User: The target is the PTS sugar transporter subunit IIA from Zoogloea, and the binder is a 69-residue minibinder.
Target sequence: MISIADILLPEDILLDLDVSGATALFDQVGQVMQRWHGLPRAVVADALAQREAFGSTALGQGVAIPHGRVKGLQLTHAAYVRPRRPLPFQAPDDKPVSDFIVLLVPERATNSHLGILAGVCGLFTDPHFREALHACNDPYAIQALFRTRLAAAA
Starting binder sequence: MSRREREEERASRKREIKALKNVIRKLKIDMEEWIADVDDEEDKKEQNALKDRVLEGFRAKLRALQALD

Computed backbone of the complex, before any changes:
Amino acid sequence: MISIADILLPEDILLDLDVSGATALFDQVGQVMQRWHGLPRAVVADALAQREAFGSTALGQGVAIPHGRVKGLQLTHAAYVRPRRPLPFQAPDDKPVSDFIVLLVPERATNSHLGILAGVCGLFTDPHFREALHACNDPYAIQALFRTRLAAAA
Amino acid sequence: MSRREREEERASRKREIKALKNVIRKLKIDMEEWIADVDDEEDKKEQNALKDRVLEGFRAKLRALQALD
């Protein structure tokens, strides 16, 4: 079973991103996905915005999991985004969001992307994980933290 | 553990209970939406079974947190 630790690459970890809202954040994710993975920037941004329009993907406690289906995509891609300032994101607890785990999934959903979403949600229910993540400012250390904490949870 | 530490731990647990309830609600909605688009009925059954197992895992965690209160 593929986990987020298997797909979250250091180049897809965006720290201190200077954006003021969801549109700019999704555009920046699109830029990164185009640069490193060949996914069209506008298609990525539009897929994320379309899903978000149905209702916020914020979970509370400063975390959101924006996601969207991308036509033609063969494998799930992920990004982790920490904006310079937490963003208003219509969270159920009215807290701004500081941690965005972005998932881009194939249009034909499989068991693997449900498992990835569940795993991410599980990690962020643990306040110790959230604290450890916020103390990390190195993309390689952040990637390792996801891997280590998912292995411990299994 | 001091009285202040116990009070902070209890308050934190209440916030985590509320957060976990929100996670369960939102995850269920997203998984149901994804599964609704699955064309193959056998695949759909398999994904619904996975959804049920995942949600039960989170609900068990919620019950464990509530039992500490």
């Amino acid at each position: 079973m593929i986990s987020i630790a298997d797909i979250l690459l250091p180049e897809d970890i965006l720290l201190d991103l200077d954006v003021s809202g969801a549109t700019a954040l999704f555009d920046q994710v699109g830029q990164v996905m185009q640069r490193w993975h060949g996914l069209p920037r506008a298609v990525v941004a539009d897929a994320l915005a379309q899903r978000e329009a149905f209702g916020s993907t914020a979970l509370g406690q400063g975390v959101a999991i924006p996601h969207g289906r991308v036509k033609g995509l063969q494998l799930t891609h992920a990004a982790y985004v920490r904006p310079r300032r937490p963003l208003p994101f219509q969270a159920p607890d009215d807290k701004p969001v500081s941690d965005f785990i972005v998932l881009l999934v194939p249009e034909r959903a499989t068991n693997s992307h449900l498992g990835i979403l569940a795993g991410v949600c599980g990690l962020f229910t643990d306040p110790h994980f959230r604290e450890a993540l916020h103390a990390c400012n190195d993309p390689y250390a952040i990637q390792a933290l996801f891997r280590t904490r998912l292995a411990a949870a299994a | 553990m001091s009285r202040r530490e116990r009070e902070e731990e209890r308050a934190s647990r209440k916030r985590e209970i509320k957060a976990l309830k929100n996670v369960i609600r939102k995850l269920k909605i997203d998984m149901e939406e994804w599964i609704a688009d699955v064309d193959d009925e056998e695949d759909k059954k398999e994904q619904n079974a996975l959804k049920d197992r995942v949600l039960e895992g989170f609900r068990a965690k919620l019950r464990a947190l509530q039992a500490l209160d």
Structures and outcomes alike are computed from modelled complexes of the two chains, not measured. The starting binder is the first parent. If the A19S+E46S+Q47N+F58N variant were made, would it lose grip on the target?

Advisor: Yes, its grip is predicted to loosen, so the parent stays. A19 is on helix 1, and S19 still rests against the target's Q61. The other three mutations are on helix 2. S46 gains a hydrogen bond to the target's N111, which E46 only grazed. Q47 bonds to the backbone of A109 and lies against T110 and L114; N47 bonds to the backbone of N111 instead and loses T110. F58 covers A118, C121 and G122, whereas N58 just brushes T125. Losing that aromatic surface is a likely cause, but the four mutations came together, so none can be blamed alone.

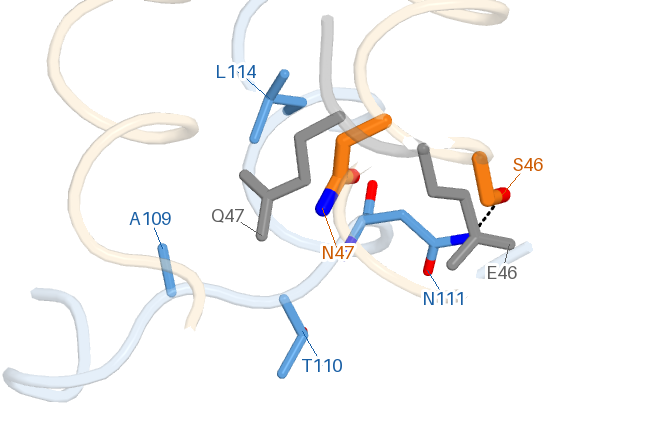
Close-up of Q47N and E46S, with the old side chains gray, the new ones orange, and the target's A109, T110, N111 and L114 blue. Each close-up shows one of several predicted models, with close polar atoms joined by dashes; some don't hold up in repeat predictions, and the text doesn't count them.

User: Characterise the effect of K61Q on binding to the target.

Advisor: Neutral: predicted binding is unaltered, and the parent is kept. K61 sits late in helix 2 and hydrogen-bonds to the target's T125. Q61 makes the same bond. The lysine's positive charge therefore seems to matter little here, presumably because a neutral polar side chain can fill the same role.

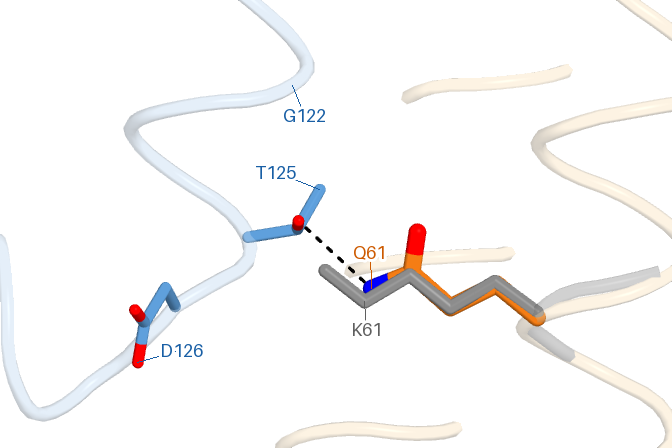
Close-up of K61Q beside the target's G122, T125 and D126.

User: Classify the effect of K26G+M31N+E33Q+V54I on interface affinity: enhancing, neutral, or detrimental?

Advisor: Detrimental, by prediction, so the parent is unchanged. On helix 1, K26 hydrogen-bonds to the backbone of the target's S56 and A58 and lies along A58, L59 and P92. G26 has no side chain to do any of this. M31 rests on L114, which the polar N31 hardly meets. Q33 picks up the target's F54, and on helix 2, I54 keeps A118 and adds L114. Those gains evidently don't compensate. The loss of K26's contacts is a plausible reason, though the variant can't separate it from M31N.

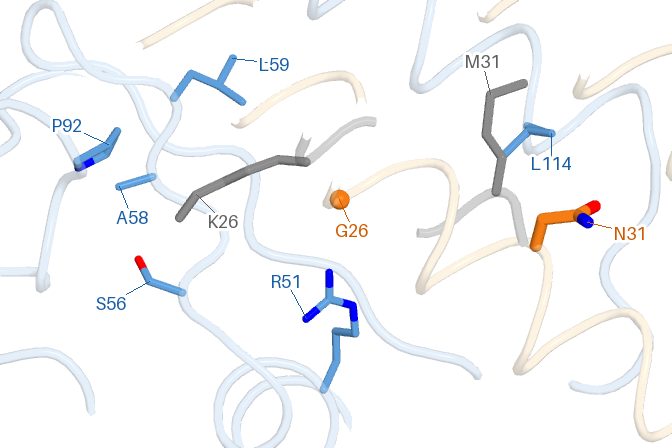
Close-up of K26G and M31N, with the target's R51, S56, A58, L59, P92 and L114.

User: If the N22V variant were made, would it lose grip on the target?

Advisor: No, its grip is expected to stay the same, and the parent carries on. N22, on helix 1, lies against the target's P92. V22 keeps that contact and adds L59, while W34 gains V105. Valine suits these nonpolar neighbours, but the extra contact brings no predicted benefit, and the contacts don't say why.

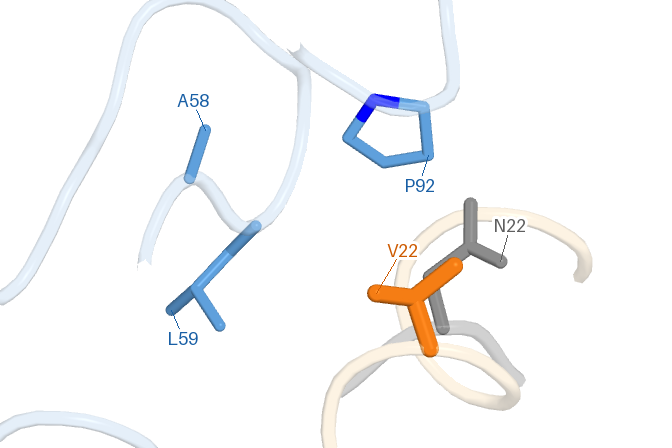
Close-up of N22V beside the target's A58, L59 and P92.

User: Characterise the effect of E33Q, now on its own, on binding to the target.

Advisor: Neutral: the model sees binding as unaltered, and the parent stays. E33, on helix 1, only grazes the target's R69. Q33 lies against the target's F54 instead, and W34 again gains V105. Swapping the acid for its neutral counterpart costs nothing here, perhaps because E33 was contributing little in this parent.

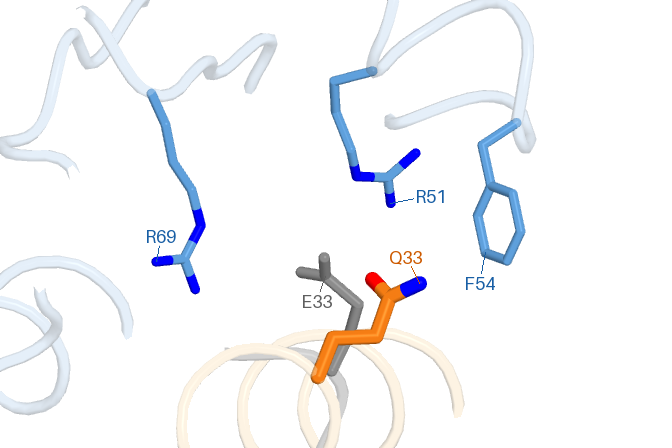
Close-up of E33Q beside the target's R51, F54 and R69.

User: Classify the effect of E16M on interface affinity: enhancing, neutral, or detrimental?

Advisor: Detrimental, and by a large predicted margin; the parent is retained. E16, near the start of the contacting part of helix 1, hydrogen-bonds to the target's Q61 and forms a salt bridge with R130. With M16 the model no longer settles on a dependable placement for the binder, so there are no new contacts to read. Methionine can't replace the negative charge facing R130, which may be part of the reason, but so large a fall from one mutation isn't fully explained.

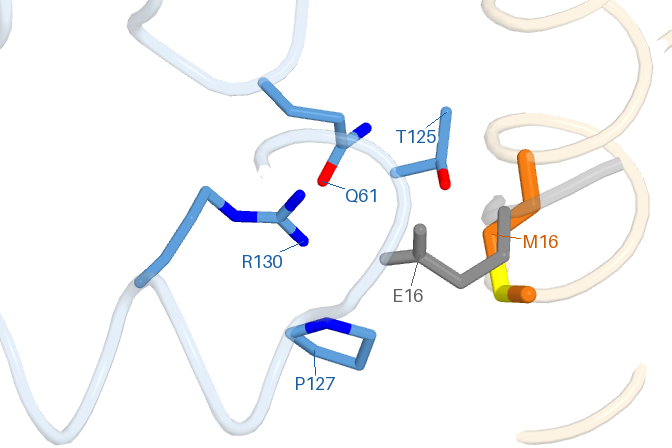
Close-up of E16M beside the target's Q61, T125, P127 and R130.

User: If the V54Y variant were made, would it lose grip on the target?

Advisor: No, its grip is predicted to tighten, and this variant becomes the new parent. V54, on helix 2, reaches only the target's A118. Y54 covers L114, G115 and A118. Around it, L27 gains A118 and Q47 swaps its bond to the backbone of A109 for one to N111, while I35 loses L114 and L50 loses N111. The likely gain is the larger aromatic surface laid over a mostly nonpolar patch.

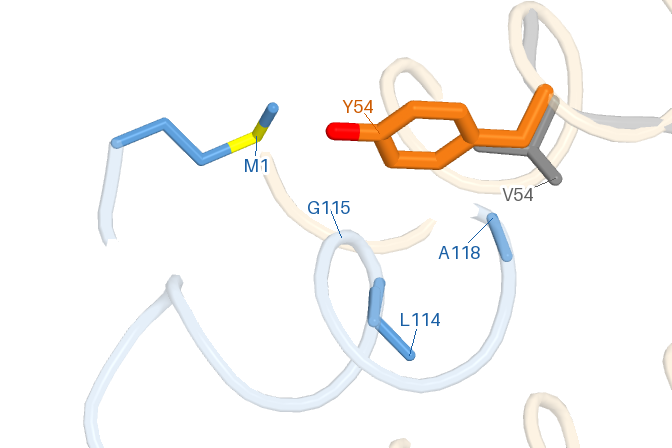
Close-up of V54Y beside the target's M1, L114, G115 and A118.

User: With Y54 in the parent, characterise the effect of E16Q+N22K+M31Y+D37N on binding to the target.

Advisor: Unfavourable: predicted binding suffers badly, and the Y54 parent stands. All four positions are on helix 1. In this parent E16 only brushes the target's T125, N22 touches P92, M31 rests on L114, and D37 forms a salt bridge with R69. The variant has no reliable modelled placement, so its contacts can't be compared. N37 lacks the charge that pairs with R69, a possible contributor, but the mutations can't be told apart.

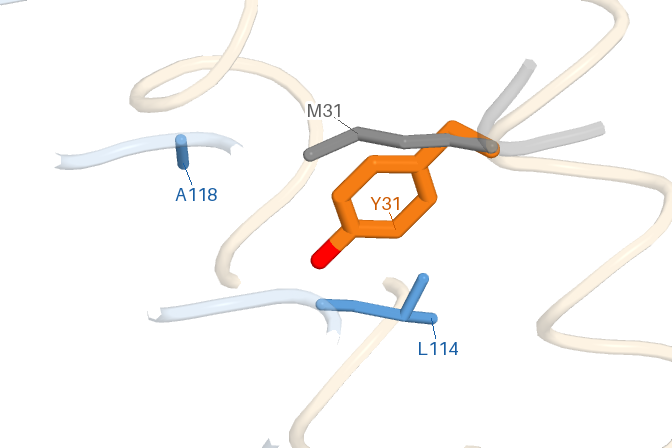
Close-up of M31Y beside the target's L114 and A118.

User: Classify the effect of Y54T on interface affinity: enhancing, neutral, or detrimental?

Advisor: Detrimental, according to the predictions, so Y54 stays in the parent. T54 keeps the target's A118 but gives up L114 and G115. Elsewhere, W34 and D37 no longer rest against R69, Q47 loses its bond to N111, and R15 comes near K95, another positive charge. I35 and F58 do gain contacts, with L114 and T125. Threonine is probably too small to cover what tyrosine covers, which agrees with the V54Y result.

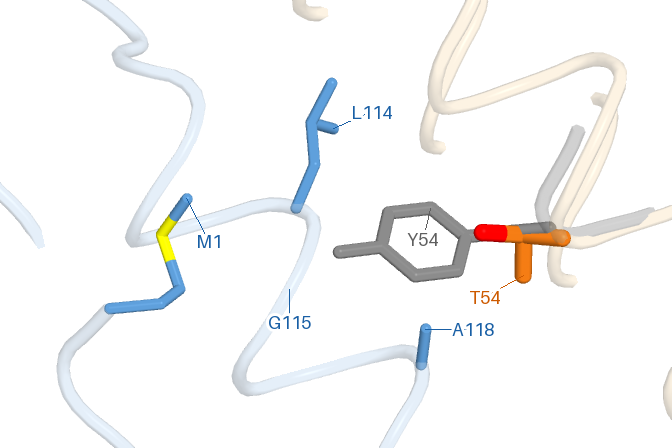
Close-up of Y54T beside the target's M1, L114, G115 and A118.

User: If the D30W variant were made, would it lose grip on the target?

Advisor: No, its grip is predicted to tighten, and W30 joins Y54 in the new parent. D30, mid-helix 1, forms a salt bridge with the target's R51. W30 gives that up and spreads over T57, L59, I65, H67 and L117. L50 regains N111, while W34 loses L114 and Q47 loses its bond to N111. The broad, largely nonpolar contact seems to be worth more than the single charge pair.

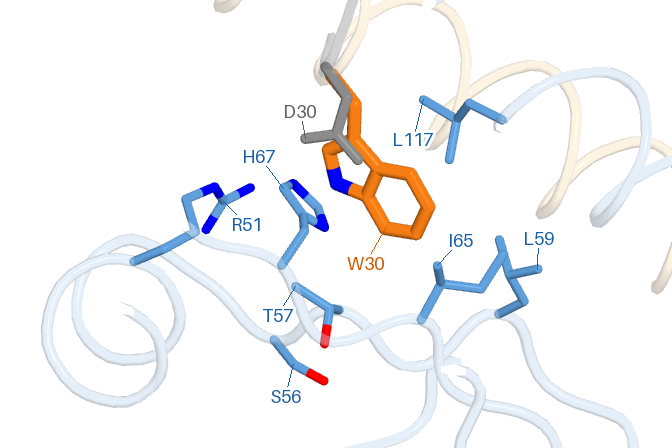
Close-up of D30W beside the target's R51, S56, T57, L59, I65, H67 and L117.

User: Characterise the effect of V23N+E46F+Q47N+K61E on binding to the target.

Advisor: Unfavourable: binding is predicted to suffer severely, and the parent is unchanged. On helix 1, V23 sits against the target's L59, C121 and T125. On helix 2, E46 grazes N111, Q47 touches T110, and K61 hydrogen-bonds to T125. The model finds no trustworthy placement for the variant. Putting a polar asparagine where V23 meets L59 and C121 is one plausible fault, but the four mutations remain entangled.

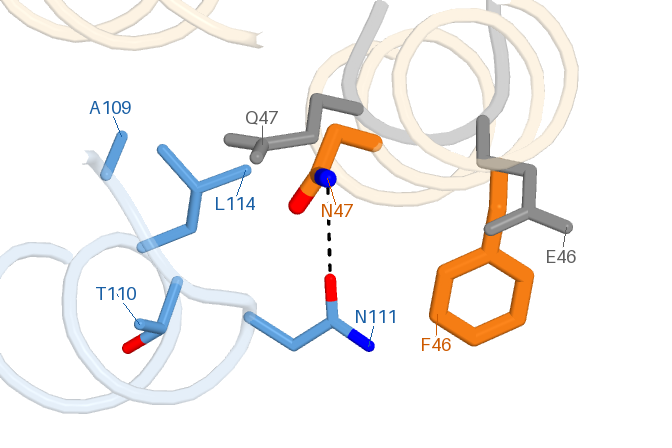
Close-up of Q47N and E46F beside the target's A109, T110, N111 and L114.

User: Classify the effect of W34L on interface affinity: enhancing, neutral, or detrimental?

Advisor: Neutral, by prediction, and the parent keeps W34. This helix 1 tryptophan lies against the target's H67, V105, H113 and L117, and its backbone hydrogen-bonds to R69. L34 touches only H113 and L114, though Q47 gains N111. Despite its size, W34 seems dispensable in this parent, perhaps because leucine keeps enough nonpolar contact.

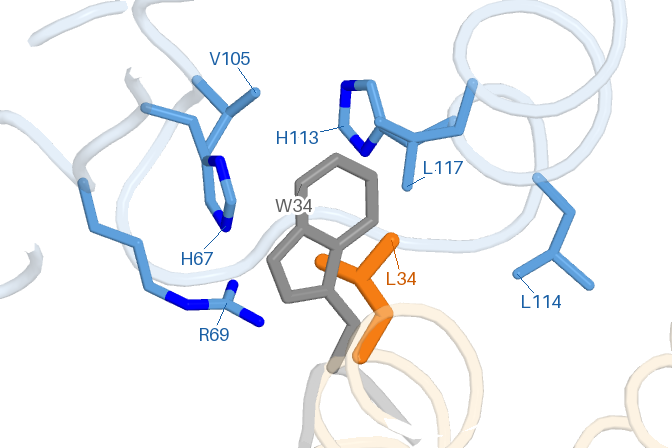
Close-up of W34L beside the target's H67, R69, V105, H113, L114 and L117.

User: If the R25N variant were made, would it lose grip on the target?

Advisor: No, its grip is modelled as staying the same, and the parent carries on. R25 is on helix 1 but only skims the target's P92, and N25 makes no lasting contact at all. With so little at stake in the parent, there is little to lose.

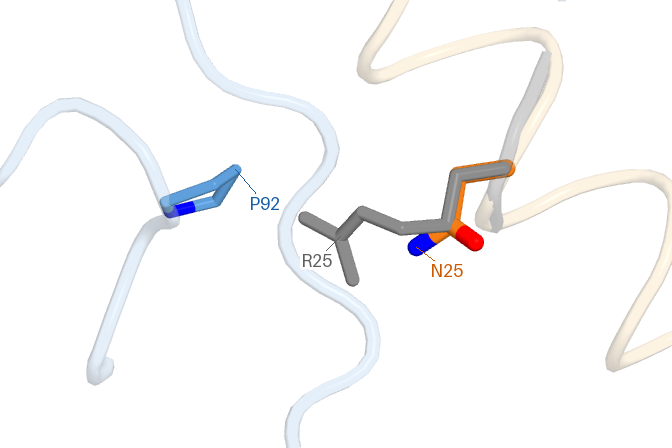
Close-up of R25N beside the target's P92.

User: Characterise the effect of E16D+V23Y+L27H+M31R on binding to the target.

Advisor: Unfavourable: predicted binding drops sharply, so the parent stays. All four are on helix 1. E16 lightly touches the target's T125 and P127. V23 rests on L59, C121 and T125; L27 on L117, A118 and C121; M31 on L114 and A118. The variant's modelled placement can't be relied on. Histidine and arginine bring polarity, and arginine a charge, to nonpolar surroundings, which is a reasonable suspicion but not proof against either one.

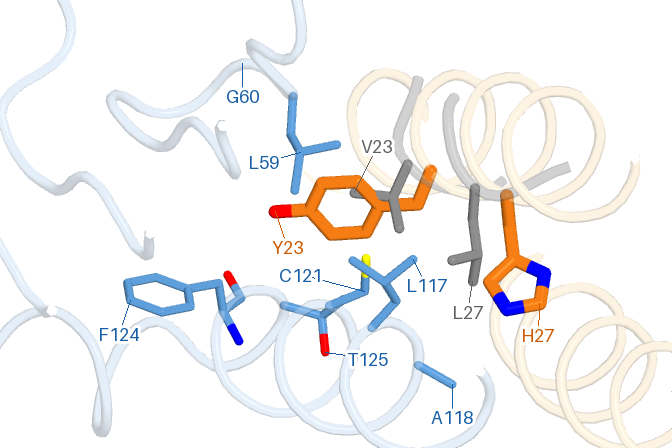
Close-up of V23Y and L27H beside the target's L59, G60, L117, A118, C121, F124 and T125.

User: Classify the effect of E46R on interface affinity: enhancing, neutral, or detrimental?

Advisor: Neutral, as predicted, with the parent unchanged. E46, early in helix 2, only grazes the target's N111, and R46 has no stable contact. Nearby, Q47 gains a bond to N111 and contact with L114, while W34 loses L117 and its backbone bond to R69, and L50 loses N111. Even reversing the charge has no predicted cost, probably because this side chain does little at the interface.

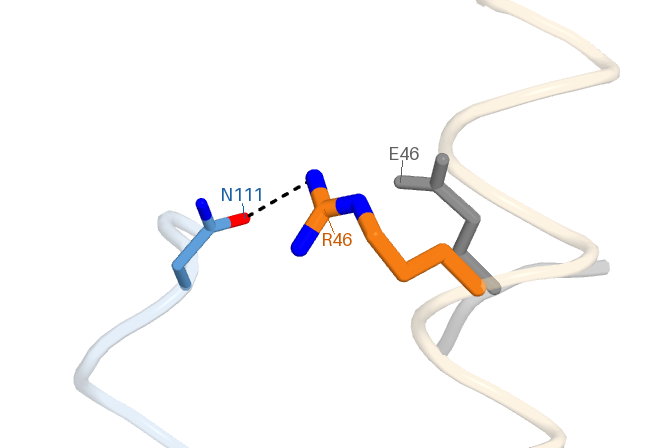
Close-up of E46R beside the target's N111.

User: If the L50I variant were made, would it lose grip on the target?

Advisor: No, its grip is expected to stay the same, and the parent is kept. L50, on helix 2, rests against the target's N111 and L114, and I50 meets the same two residues. The side chains are equal in size and both nonpolar, which fits the unchanged result.

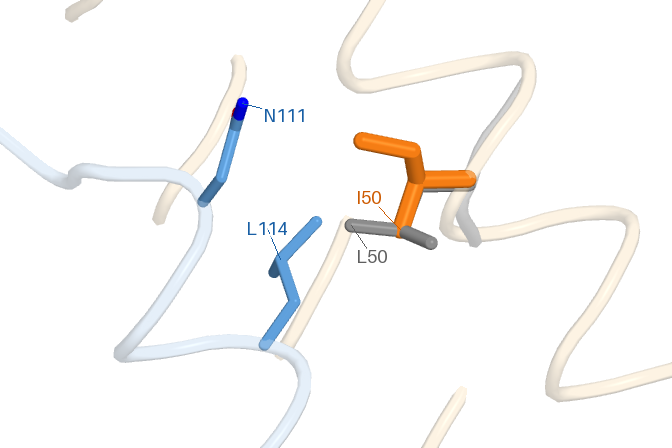
Close-up of L50I beside the target's N111 and L114.

User: Characterise the effect of E16M+A19L+K26Q+W34E on binding to the target.

Advisor: Neutral: binding is predicted to be unaltered, and the parent remains. All four are on helix 1. M16 sits against the target's T125 and P127, which E16 only brushed. L19 extends A19's contact with Q61 to L59, G60 and T125. Q26 keeps the bond to the backbone of S56 but loses the one to A58. E34 trades much of W34's contact for a salt bridge with R69. Gains and losses may cancel, though the variant can't show which ones. E16M, so damaging alone in the starting binder, is tolerated in this company.

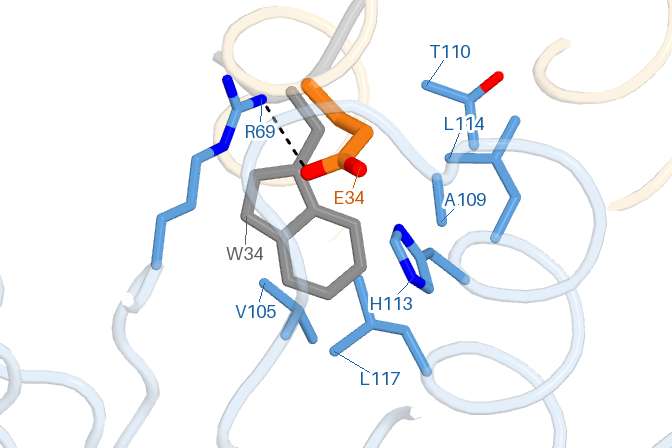
Close-up of W34E beside the target's R69, V105, A109, T110, H113, L114 and L117.

User: Classify the effect of F58R on interface affinity: enhancing, neutral, or detrimental?

Advisor: Detrimental, by prediction, so F58 stays in the parent. This helix 2 phenylalanine covers the target's A118, C121, G122 and T125. R58 merely skims G122 and T125. Q47 gains contacts with N111 and L114, but they don't make up for it. A charged side chain is likely a poor match for this mostly nonpolar patch.

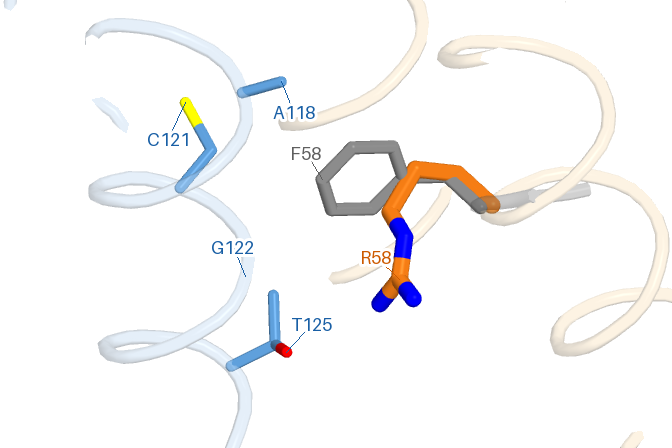
Close-up of F58R beside the target's A118, C121, G122 and T125.

User: If the K18R+A19F+W34L+Q47L variant were made, would it lose grip on the target?

Advisor: No, its grip is predicted to tighten, and it replaces the parent. On helix 1, position 18 has no lasting contact before or after. A19 touches only the target's Q61, while F19 covers L59, G60, Q61, F124 and T125. L34 retains only light contacts where W34 had firmer ones. On helix 2, Q47 touches T110, while L47 reaches A109, T110, N111 and L114. The added nonpolar surface at 19 and 47 is the likeliest source of the gain, but the two can't be separated. W34L alone was neutral in the previous parent.

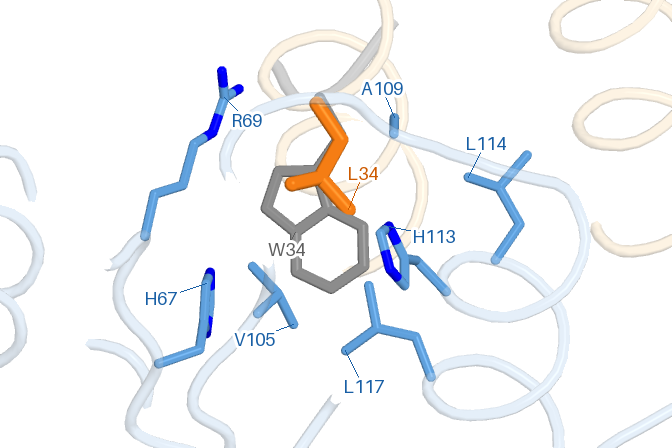
Close-up of W34L beside the target's H67, R69, V105, A109, H113, L114 and L117.

User: Which design is the best overall?

Advisor: That last variant, which also carries V54Y and D30W. It is predicted to bind far better than the starting binder.
Final binder sequence: MSRREREEERASRKREIRFLKNVIRKLKIWMEELIADVDDEEDKKELNALKDRYLEGFRAKLRALQALD

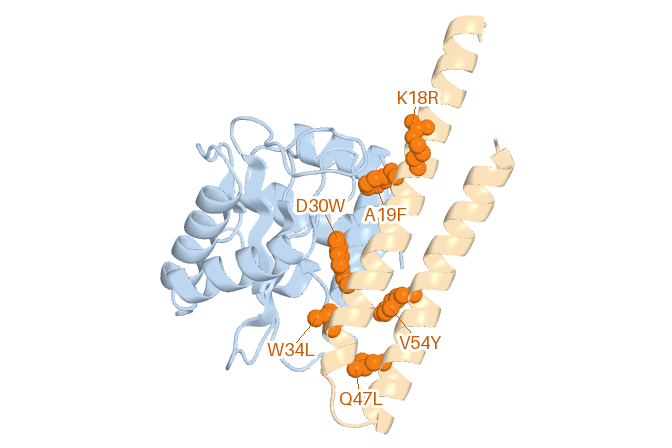
The whole final complex, with the target pale blue, the binder pale orange, and the side chains that differ from the start shown as orange spheres.

User: So what does this target want from a binder?

Advisor: The predictions favor two helices presenting broad nonpolar surface, with polar groups at selected points. The clearest evidence is on helix 2. Position 54 wants a large aromatic: Y54 covers the target's L114, G115 and A118, and both valine and threonine do worse. Position 58 wants phenylalanine against A118, C121 and G122; arginine weakens binding alone, and asparagine appears in a losing group.

On helix 1, W30 is favored over aspartate, spreading across T57, L59, I65, H67 and L117. F19 and L47 look favorable for the same kind of reason, but they arrived together. V23, L27 and M31 also face largely nonpolar target surface. Their polar or charged replacements appear only in losing groups, so keeping them nonpolar is prudent rather than proven.

Polar contacts still count. K26 reaches the backbone of S56 and A58; glycine there belongs to a losing group, while glutamine is tolerated in a neutral one. D37 pairs with R69 and is best kept, though its only replacement came in a losing group. E16 pairs with R130 in the final design, but its importance depends on context: methionine is ruinous in the starting binder and tolerated later among other changes.

Some positions are forgiving. N22V, R25N, E33Q, E46R, L50I and K61Q are each neutral when tested alone, in the parent of the time. W34 can become leucine without predicted loss. What to avoid, then, is shrinking or charging the side chains that cover the nonpolar patch, and changing several contact residues at once, which often costs the model its confident placement and hides the cause.